The starting design is a 119-residue nanobody directed at a restriction endonuclease fold toxin from Paenibacillus. Every structure and outcome here comes from computation, and no binding has been measured.

The target sequence is: MIKVPKEDEAADMLAQKLGGESRVKFSNDHNGREFDTVSDQYIAQTKPPLKSLDKQFRKQAKATIEAAIETGRKAYFHFEGVPDDRVLRQLKEYAERYGVEIIIDTKPLKP

The starting nanobody is: QVQLQESGGGLVQAGGSLRLSCAASGSIFNISTMGWYRQAPGKLRELVAAIEPSGSTEYADSVKGRFTISRDNAKNTVYLQMNSLKAEDTAVYYCNAFSYYNTIMVFYWGQGTQVTVSS

Residues are numbered sequentially along each chain, not by an antibody scheme. The nanobody's CDR3 loop lies along a target strand, much like an added strand of a sheet. Binder Thr103, Met105 and Phe107 form backbone hydrogen bonds with target Thr106, Ile104 and Ile102, respectively. Met105 and Phe107 also reach a target helix, while binder Ile104 and Val106 rest on target Asp105 and Ile103. From the framework, Tyr37 hydrogen-bonds to target Glu96, and Trp109 to the backbone of target Val100.

What happens when the first trial makes p.Thr103Asn and p.Val106Pro in CDR3? The variant comes out about level in the prediction, and the starting design stays. Asn103 keeps threonine's hydrogen bonds to target Thr106 and adds another, while Pro106 only grazes target Ile102 and Ile103. Binder Tyr108 gains contact with target Ile103, and Trp109 a backbone hydrogen bond to target Glu101. Gains and losses may cancel.

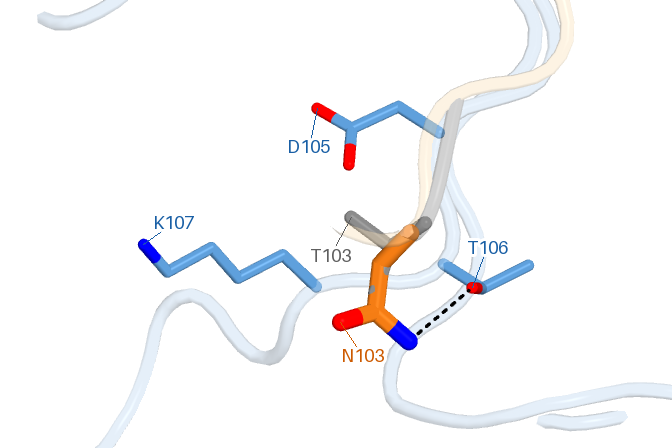
The edit p.Thr103Asn beside target Asp105, Thr106 and Lys107, with the old side chain gray, the new one orange and target residues blue. Throughout, dashed lines are the polar contacts of just the one model drawn; a bond that most other predictions lack is treated as absent in the text.

How do p.Ile104Gly and p.Met105Ile fare together? They make a far poorer predicted binder, with no reliable placement on the target. Glycine removes the side chain that met target Asp105 and loosens the backbone. Isoleucine is shorter than the methionine that reached target Leu88 and Ile104. Either could be responsible.

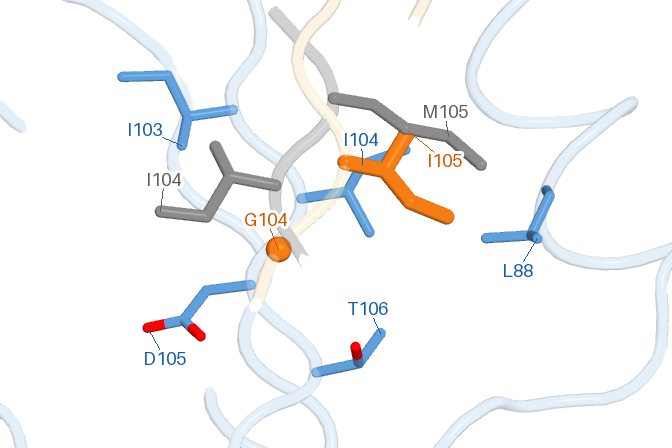
The edits p.Met105Ile and p.Ile104Gly near target Leu88, Ile103, Ile104, Asp105 and Thr106.

What about p.Met105Leu alone? It comes out behind in the prediction, and its position is uncertain. Leucine is hydrophobic too, so the space by target Leu88 and Ile104 probably favors methionine's long, flexible, unbranched shape.

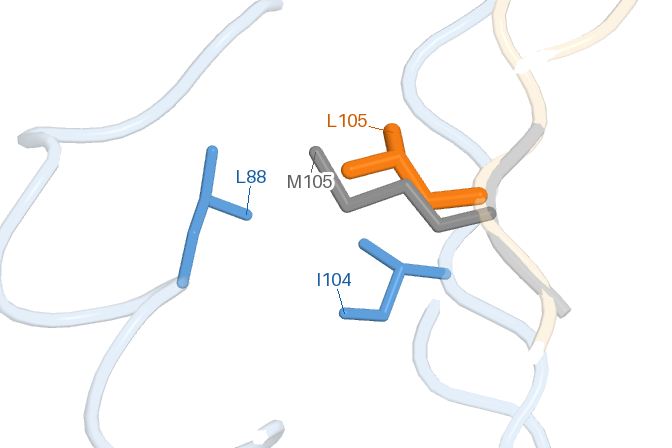
The edit p.Met105Leu with target Leu88 and Ile104.

Where do p.Val106Leu and p.Phe107Asn leave the design? They leave it far behind in the prediction, without a dependable bound structure. Leucine preserves the nonpolar character facing target Ile103, whereas asparagine replaces the ring lying against target Lys92 and Ala95 with a small polar group. That makes asparagine the likelier cause, though the pair cannot prove it.

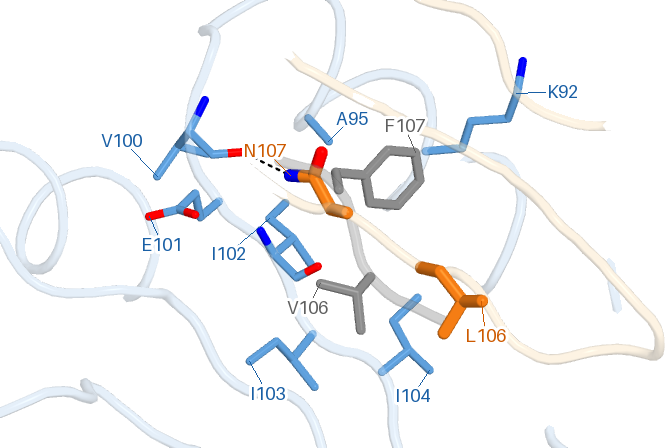
The edits p.Phe107Asn and p.Val106Leu near target Lys92, Ala95 and Val100 through Ile104.

How does p.Thr103Ile do? It is a much poorer predicted binder and cannot be placed with confidence. Threonine sat against target Thr106 and Lys107, in a polar loop that a larger, wholly nonpolar side chain may not suit.

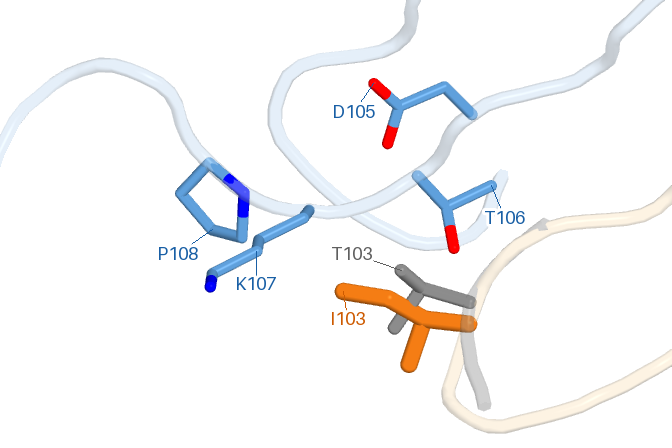
The edit p.Thr103Ile beside target Asp105, Thr106, Lys107 and Pro108.

And p.Thr103Val? This too falls far behind in the prediction, with no settled pose. Valine is nearly threonine's shape, with a methyl in place of the hydroxyl, so polarity seems to matter more than size. Threonine's hydrogen bonds to target Thr106 use the binder's backbone, however, so the contacts alone do not explain the loss.

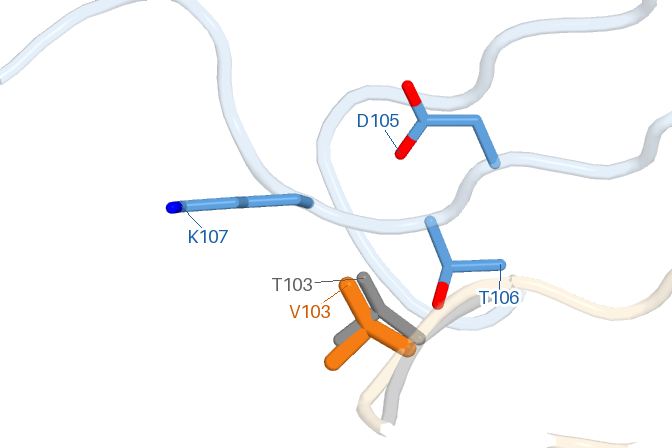
The edit p.Thr103Val beside target Asp105, Thr106 and Lys107.

What comes of p.Tyr100Lys with p.Ile104Leu, both in CDR3? The result is a better predicted binder and becomes the best design so far, carrying both edits forward. Neither tyrosine nor lysine at binder position 100 makes steady target contact, and Leu104 rests on target Asp105 just as isoleucine did. The contacts reveal neither the reason nor which edit helps.

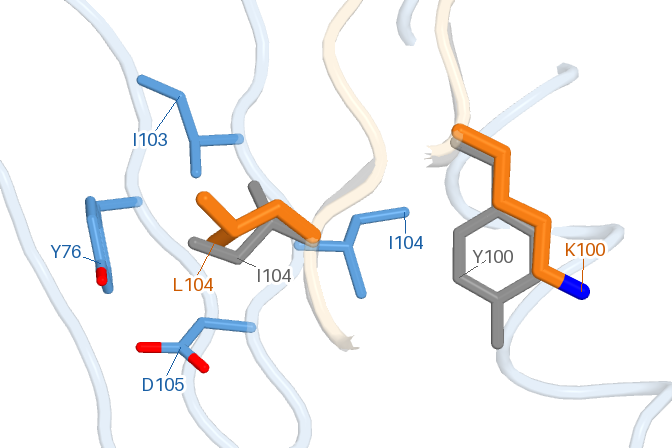
The edits p.Ile104Leu and p.Tyr100Lys with target Tyr76, Ile103, Ile104 and Asp105.

What does p.Met105Arg do to this design? It puts it far behind in the prediction, with no trustworthy pose. Arginine is long and flexible like methionine, but it would bring a charge to hydrophobic target Leu88 and Ile104, which is probably costly.

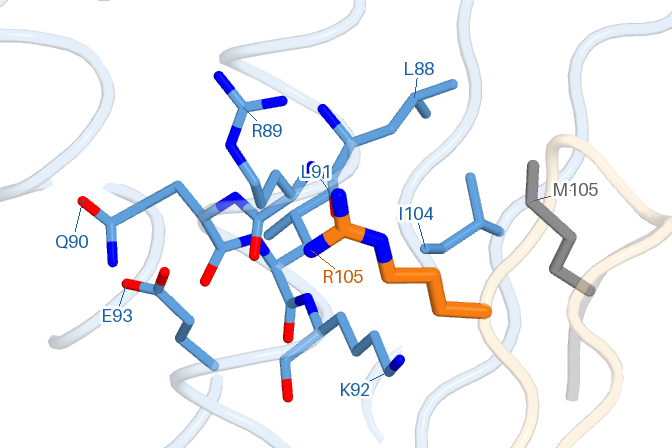
The edit p.Met105Arg, laid onto the earlier design's pose, with target Leu88 through Glu93 and Ile104.

How does a trial of p.Val106Phe and p.Phe107Asp turn out? It yields a far poorer predicted binder whose placement is unresolved. A ring replaces the valine on target Ile103, and a carboxylate replaces the ring against target Lys92 and Ala95. With both changed, the cause remains open.

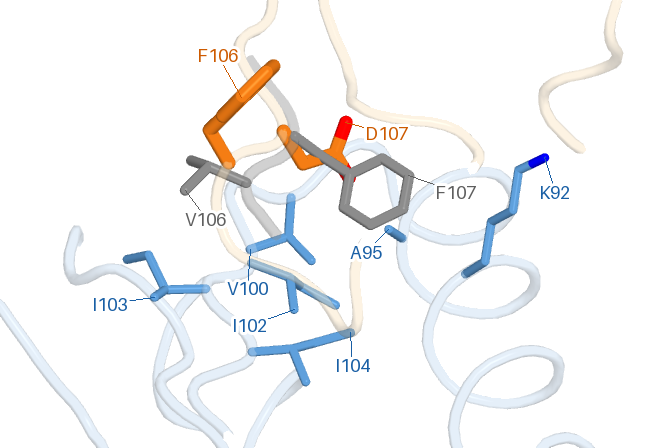
The edits p.Phe107Asp and p.Val106Phe, laid onto the earlier design's pose, with target Lys92, Ala95, Val100 and Ile102 through Ile104.

What if the only edit is p.Val106Trp? The prediction is essentially unchanged, and the edit is not kept. Tryptophan leans on target Ile103 as valine did. Side chains alternate sides along a strand, so this one probably points away from the helix and has room to spare.

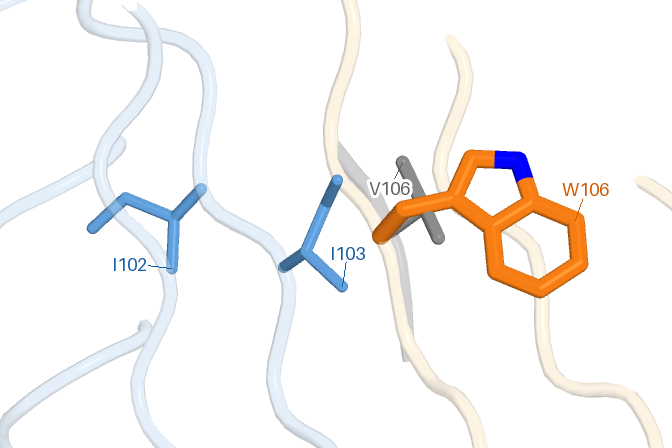
The edit p.Val106Trp with target Ile102 and Ile103.

And if it is p.Phe107Asp? The variant comes out far behind in the prediction and has no convincing bound position. Aspartate is therefore enough for a large loss without any change at binder position 106. It likely leaves the nonpolar surface around target Ala95 uncovered and puts negative charge near target Glu96.

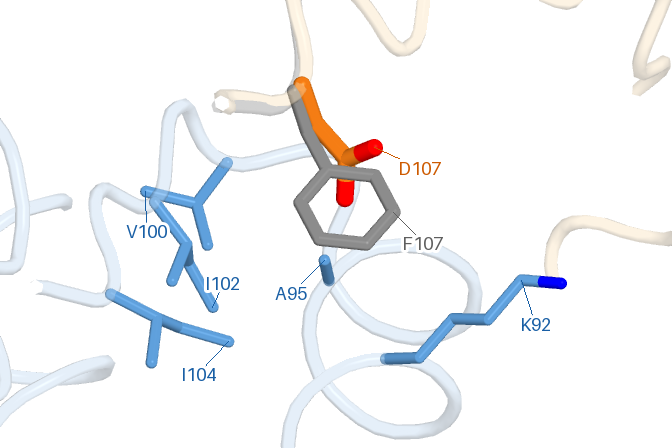
The edit p.Phe107Asp, laid onto the earlier design's pose, with target Lys92, Ala95, Val100, Ile102 and Ile104.

What follows from p.Phe98Trp and p.Tyr108Asn, toward opposite ends of CDR3? Together they come out ahead in the prediction, and both join the best design so far. Binder Phe98 had no lasting target contact, but the larger tryptophan reaches target Lys92. Asn108 hydrogen-bonds to target Glu101, which tyrosine only brushed, and the backbone of binder Trp109 bonds to that glutamate too. Either edit, or both, could supply the gain.

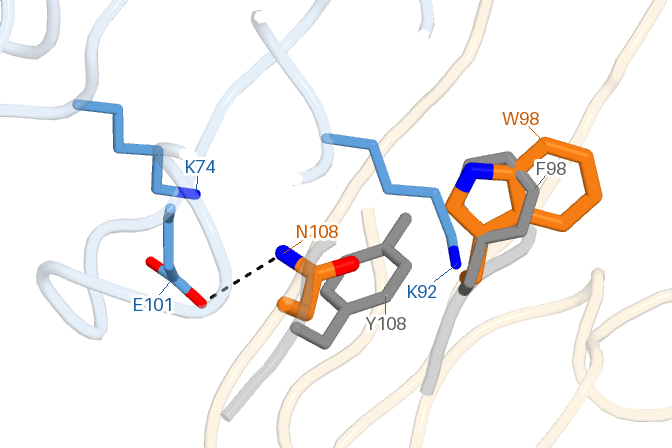
The edits p.Tyr108Asn and p.Phe98Trp with target Lys74, Lys92 and Glu101.

What is the effect of p.Phe107Leu? It gives a far better predicted binder and is carried forward. Leucine keeps the backbone hydrogen bond to target Ile102 and the contact with Ala95, gives up target Lys92, and now nestles against target Glu96 and Ile102. In the framework, Leu44 gains contact with target Tyr98, and Arg45 a backbone hydrogen bond with target Arg97. A more compact hydrophobic side chain may let the whole nanobody settle closer.

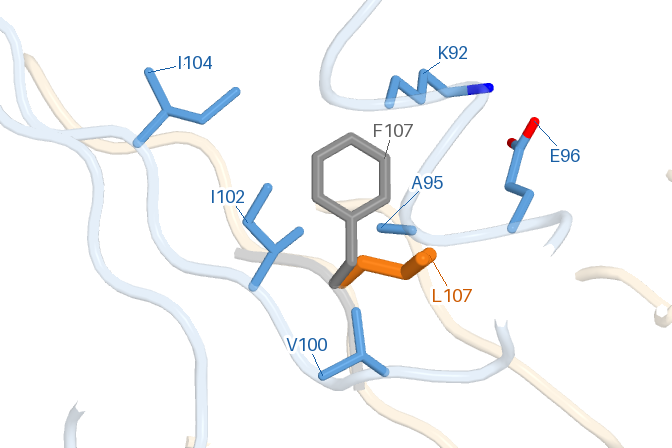
The edit p.Phe107Leu among target Lys92, Ala95, Glu96, Val100, Ile102 and Ile104.

How do the CDR3 edits p.Asn96His and p.Leu107Ser compare with that? They make a poorer predicted binder and are dropped. Histidine, like asparagine, hardly meets target Glu96. Serine holds the backbone bond to target Ile102 but loses leucine's packing against target Ala95, Glu96 and Ile102, which is the more plausible cause.

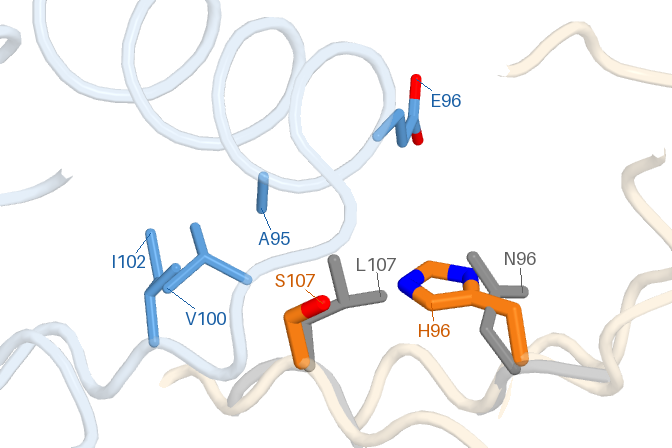
The edits p.Leu107Ser and p.Asn96His with target Ala95, Glu96, Val100 and Ile102.

What happens with p.Leu104Asp and p.Asn108Asp? The design falls far behind in the prediction, and no firm pose emerges. Leucine lay against target Asp105, and asparagine bonded to target Glu101, so each new aspartate would face another acid. Repulsion is a reasonable explanation, though neither edit is tested alone.

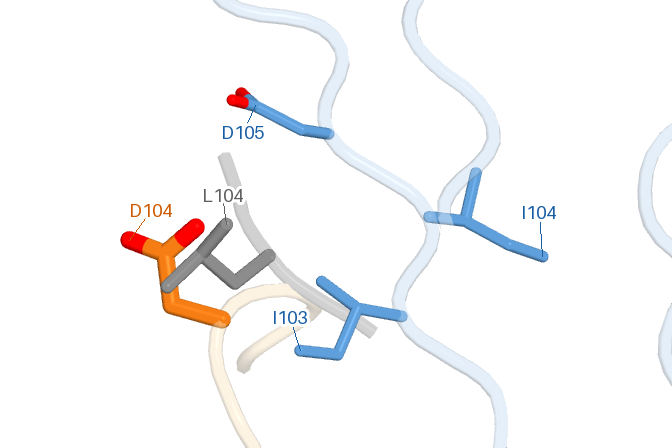
The edit p.Leu104Asp, laid onto the earlier design's pose, with target Ile103, Ile104 and Asp105.

What about p.Leu107Ala with p.Asn108Arg? This pair comes out behind in the prediction and is set aside. Alanine retains only the backbone bond to target Ile102. Arginine, despite its opposite charge, scarcely contacts target Glu101, and the hydrogen bond is lost. Binder Trp98 picks up target Ala95, Glu96 and Ile102, perhaps filling the space leucine vacates, but binder Leu44 and Arg45 lose their contacts with target Tyr98 and Arg97.

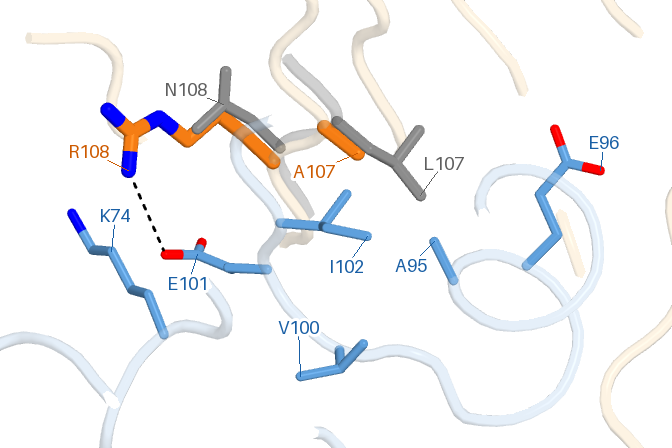
The edits p.Leu107Ala and p.Asn108Arg with target Lys74, Ala95, Glu96 and Val100 through Ile102.

How do p.Thr103Gln and p.Asn108Tyr perform? The prediction puts them roughly even with the best design so far, which stays. Glutamine preserves the backbone hydrogen bonds to target Thr106 and the contact with target Lys107, consistent with a preference for polar residues here. Tyrosine gives up the hydrogen bond to target Glu101, so that bond seems dispensable unless glutamine compensates.

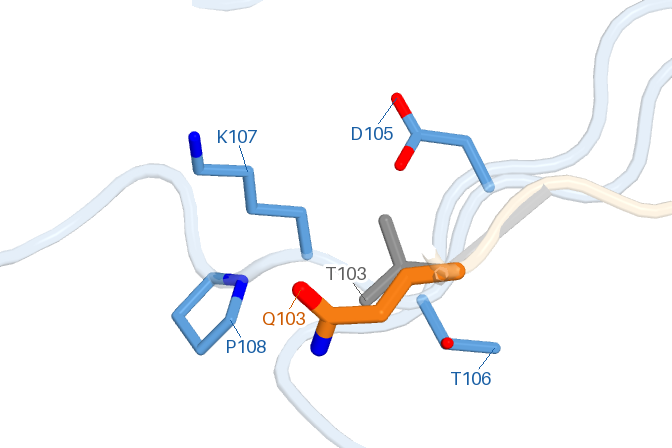
The edit p.Thr103Gln beside target Asp105, Thr106, Lys107 and Pro108.

What does p.Met105Arg do in the current background? It is again a far poorer predicted binder, with no reliable placement. The contacts gained elsewhere apparently cannot offset trading methionine for a charged residue beside target Leu88 and Ile104.

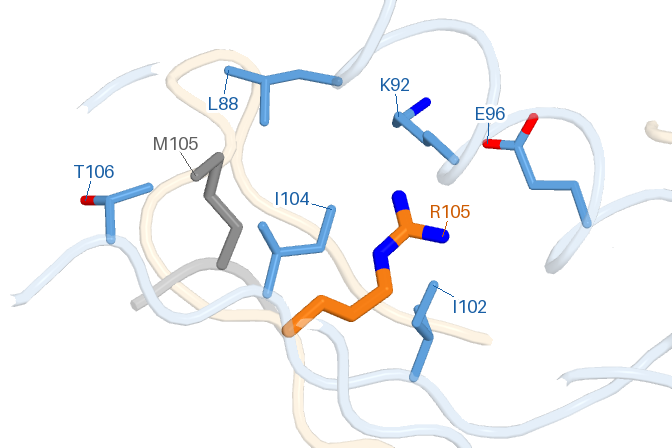
The edit p.Met105Arg, laid onto the earlier design's pose, with target Leu88, Lys92, Glu96, Ile102, Ile104 and Thr106.

The best design overall carries p.Phe98Trp, p.Tyr100Lys, p.Ile104Leu, p.Phe107Leu and p.Tyr108Asn. It is a far better predicted binder than the start, and its interface is modelled with confidence.

Its sequence is: QVQLQESGGGLVQAGGSLRLSCAASGSIFNISTMGWYRQAPGKLRELVAAIEPSGSTEYADSVKGRFTISRDNAKNTVYLQMNSLKAEDTAVYYCNAWSKYNTLMVLNWGQGTQVTVSS

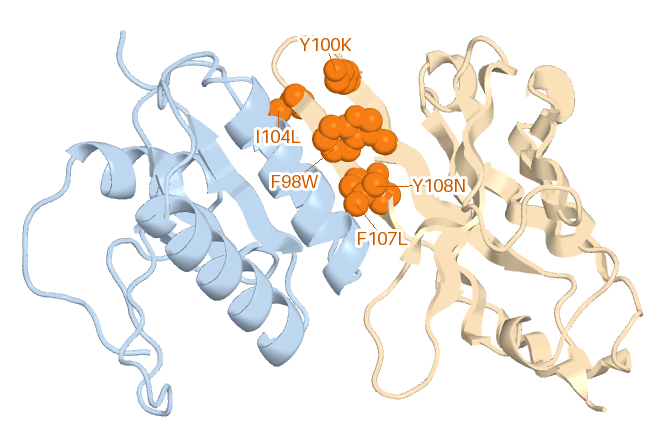
The whole final complex, with the target pale blue, the binder pale orange and side chains that differ from the start as orange spheres.

So what does this target want from a binder? The predictions favor a CDR3 that pairs its backbone with target Ile102, Ile104 and Thr106 and turns two hydrophobic side chains toward the neighboring helix. At binder position 105 they favor methionine against target Leu88 and Ile104, over leucine and especially arginine. At position 107 they favor leucine against target Ala95, Glu96 and Ile102. Phenylalanine does much less well there, aspartate is strongly disfavored, and asparagine, serine and alanine appear only in losing pairs.

Around that core, the predictions favor a neutral polar residue at binder position 103, rather than valine or isoleucine. Position 106 accepts valine or tryptophan over target Ile103. Binder Trp98 against target Lys92, Leu104 against target Asp105 and Asn108 against target Glu101 each arrived with a second edit, so their separate worth is uncertain. Acids at binder positions 104 and 108 are best avoided, at least together. The favored pose also keeps framework Tyr37, Leu44, Arg45 and Trp109 against the target's stretch from Glu96 to Glu101.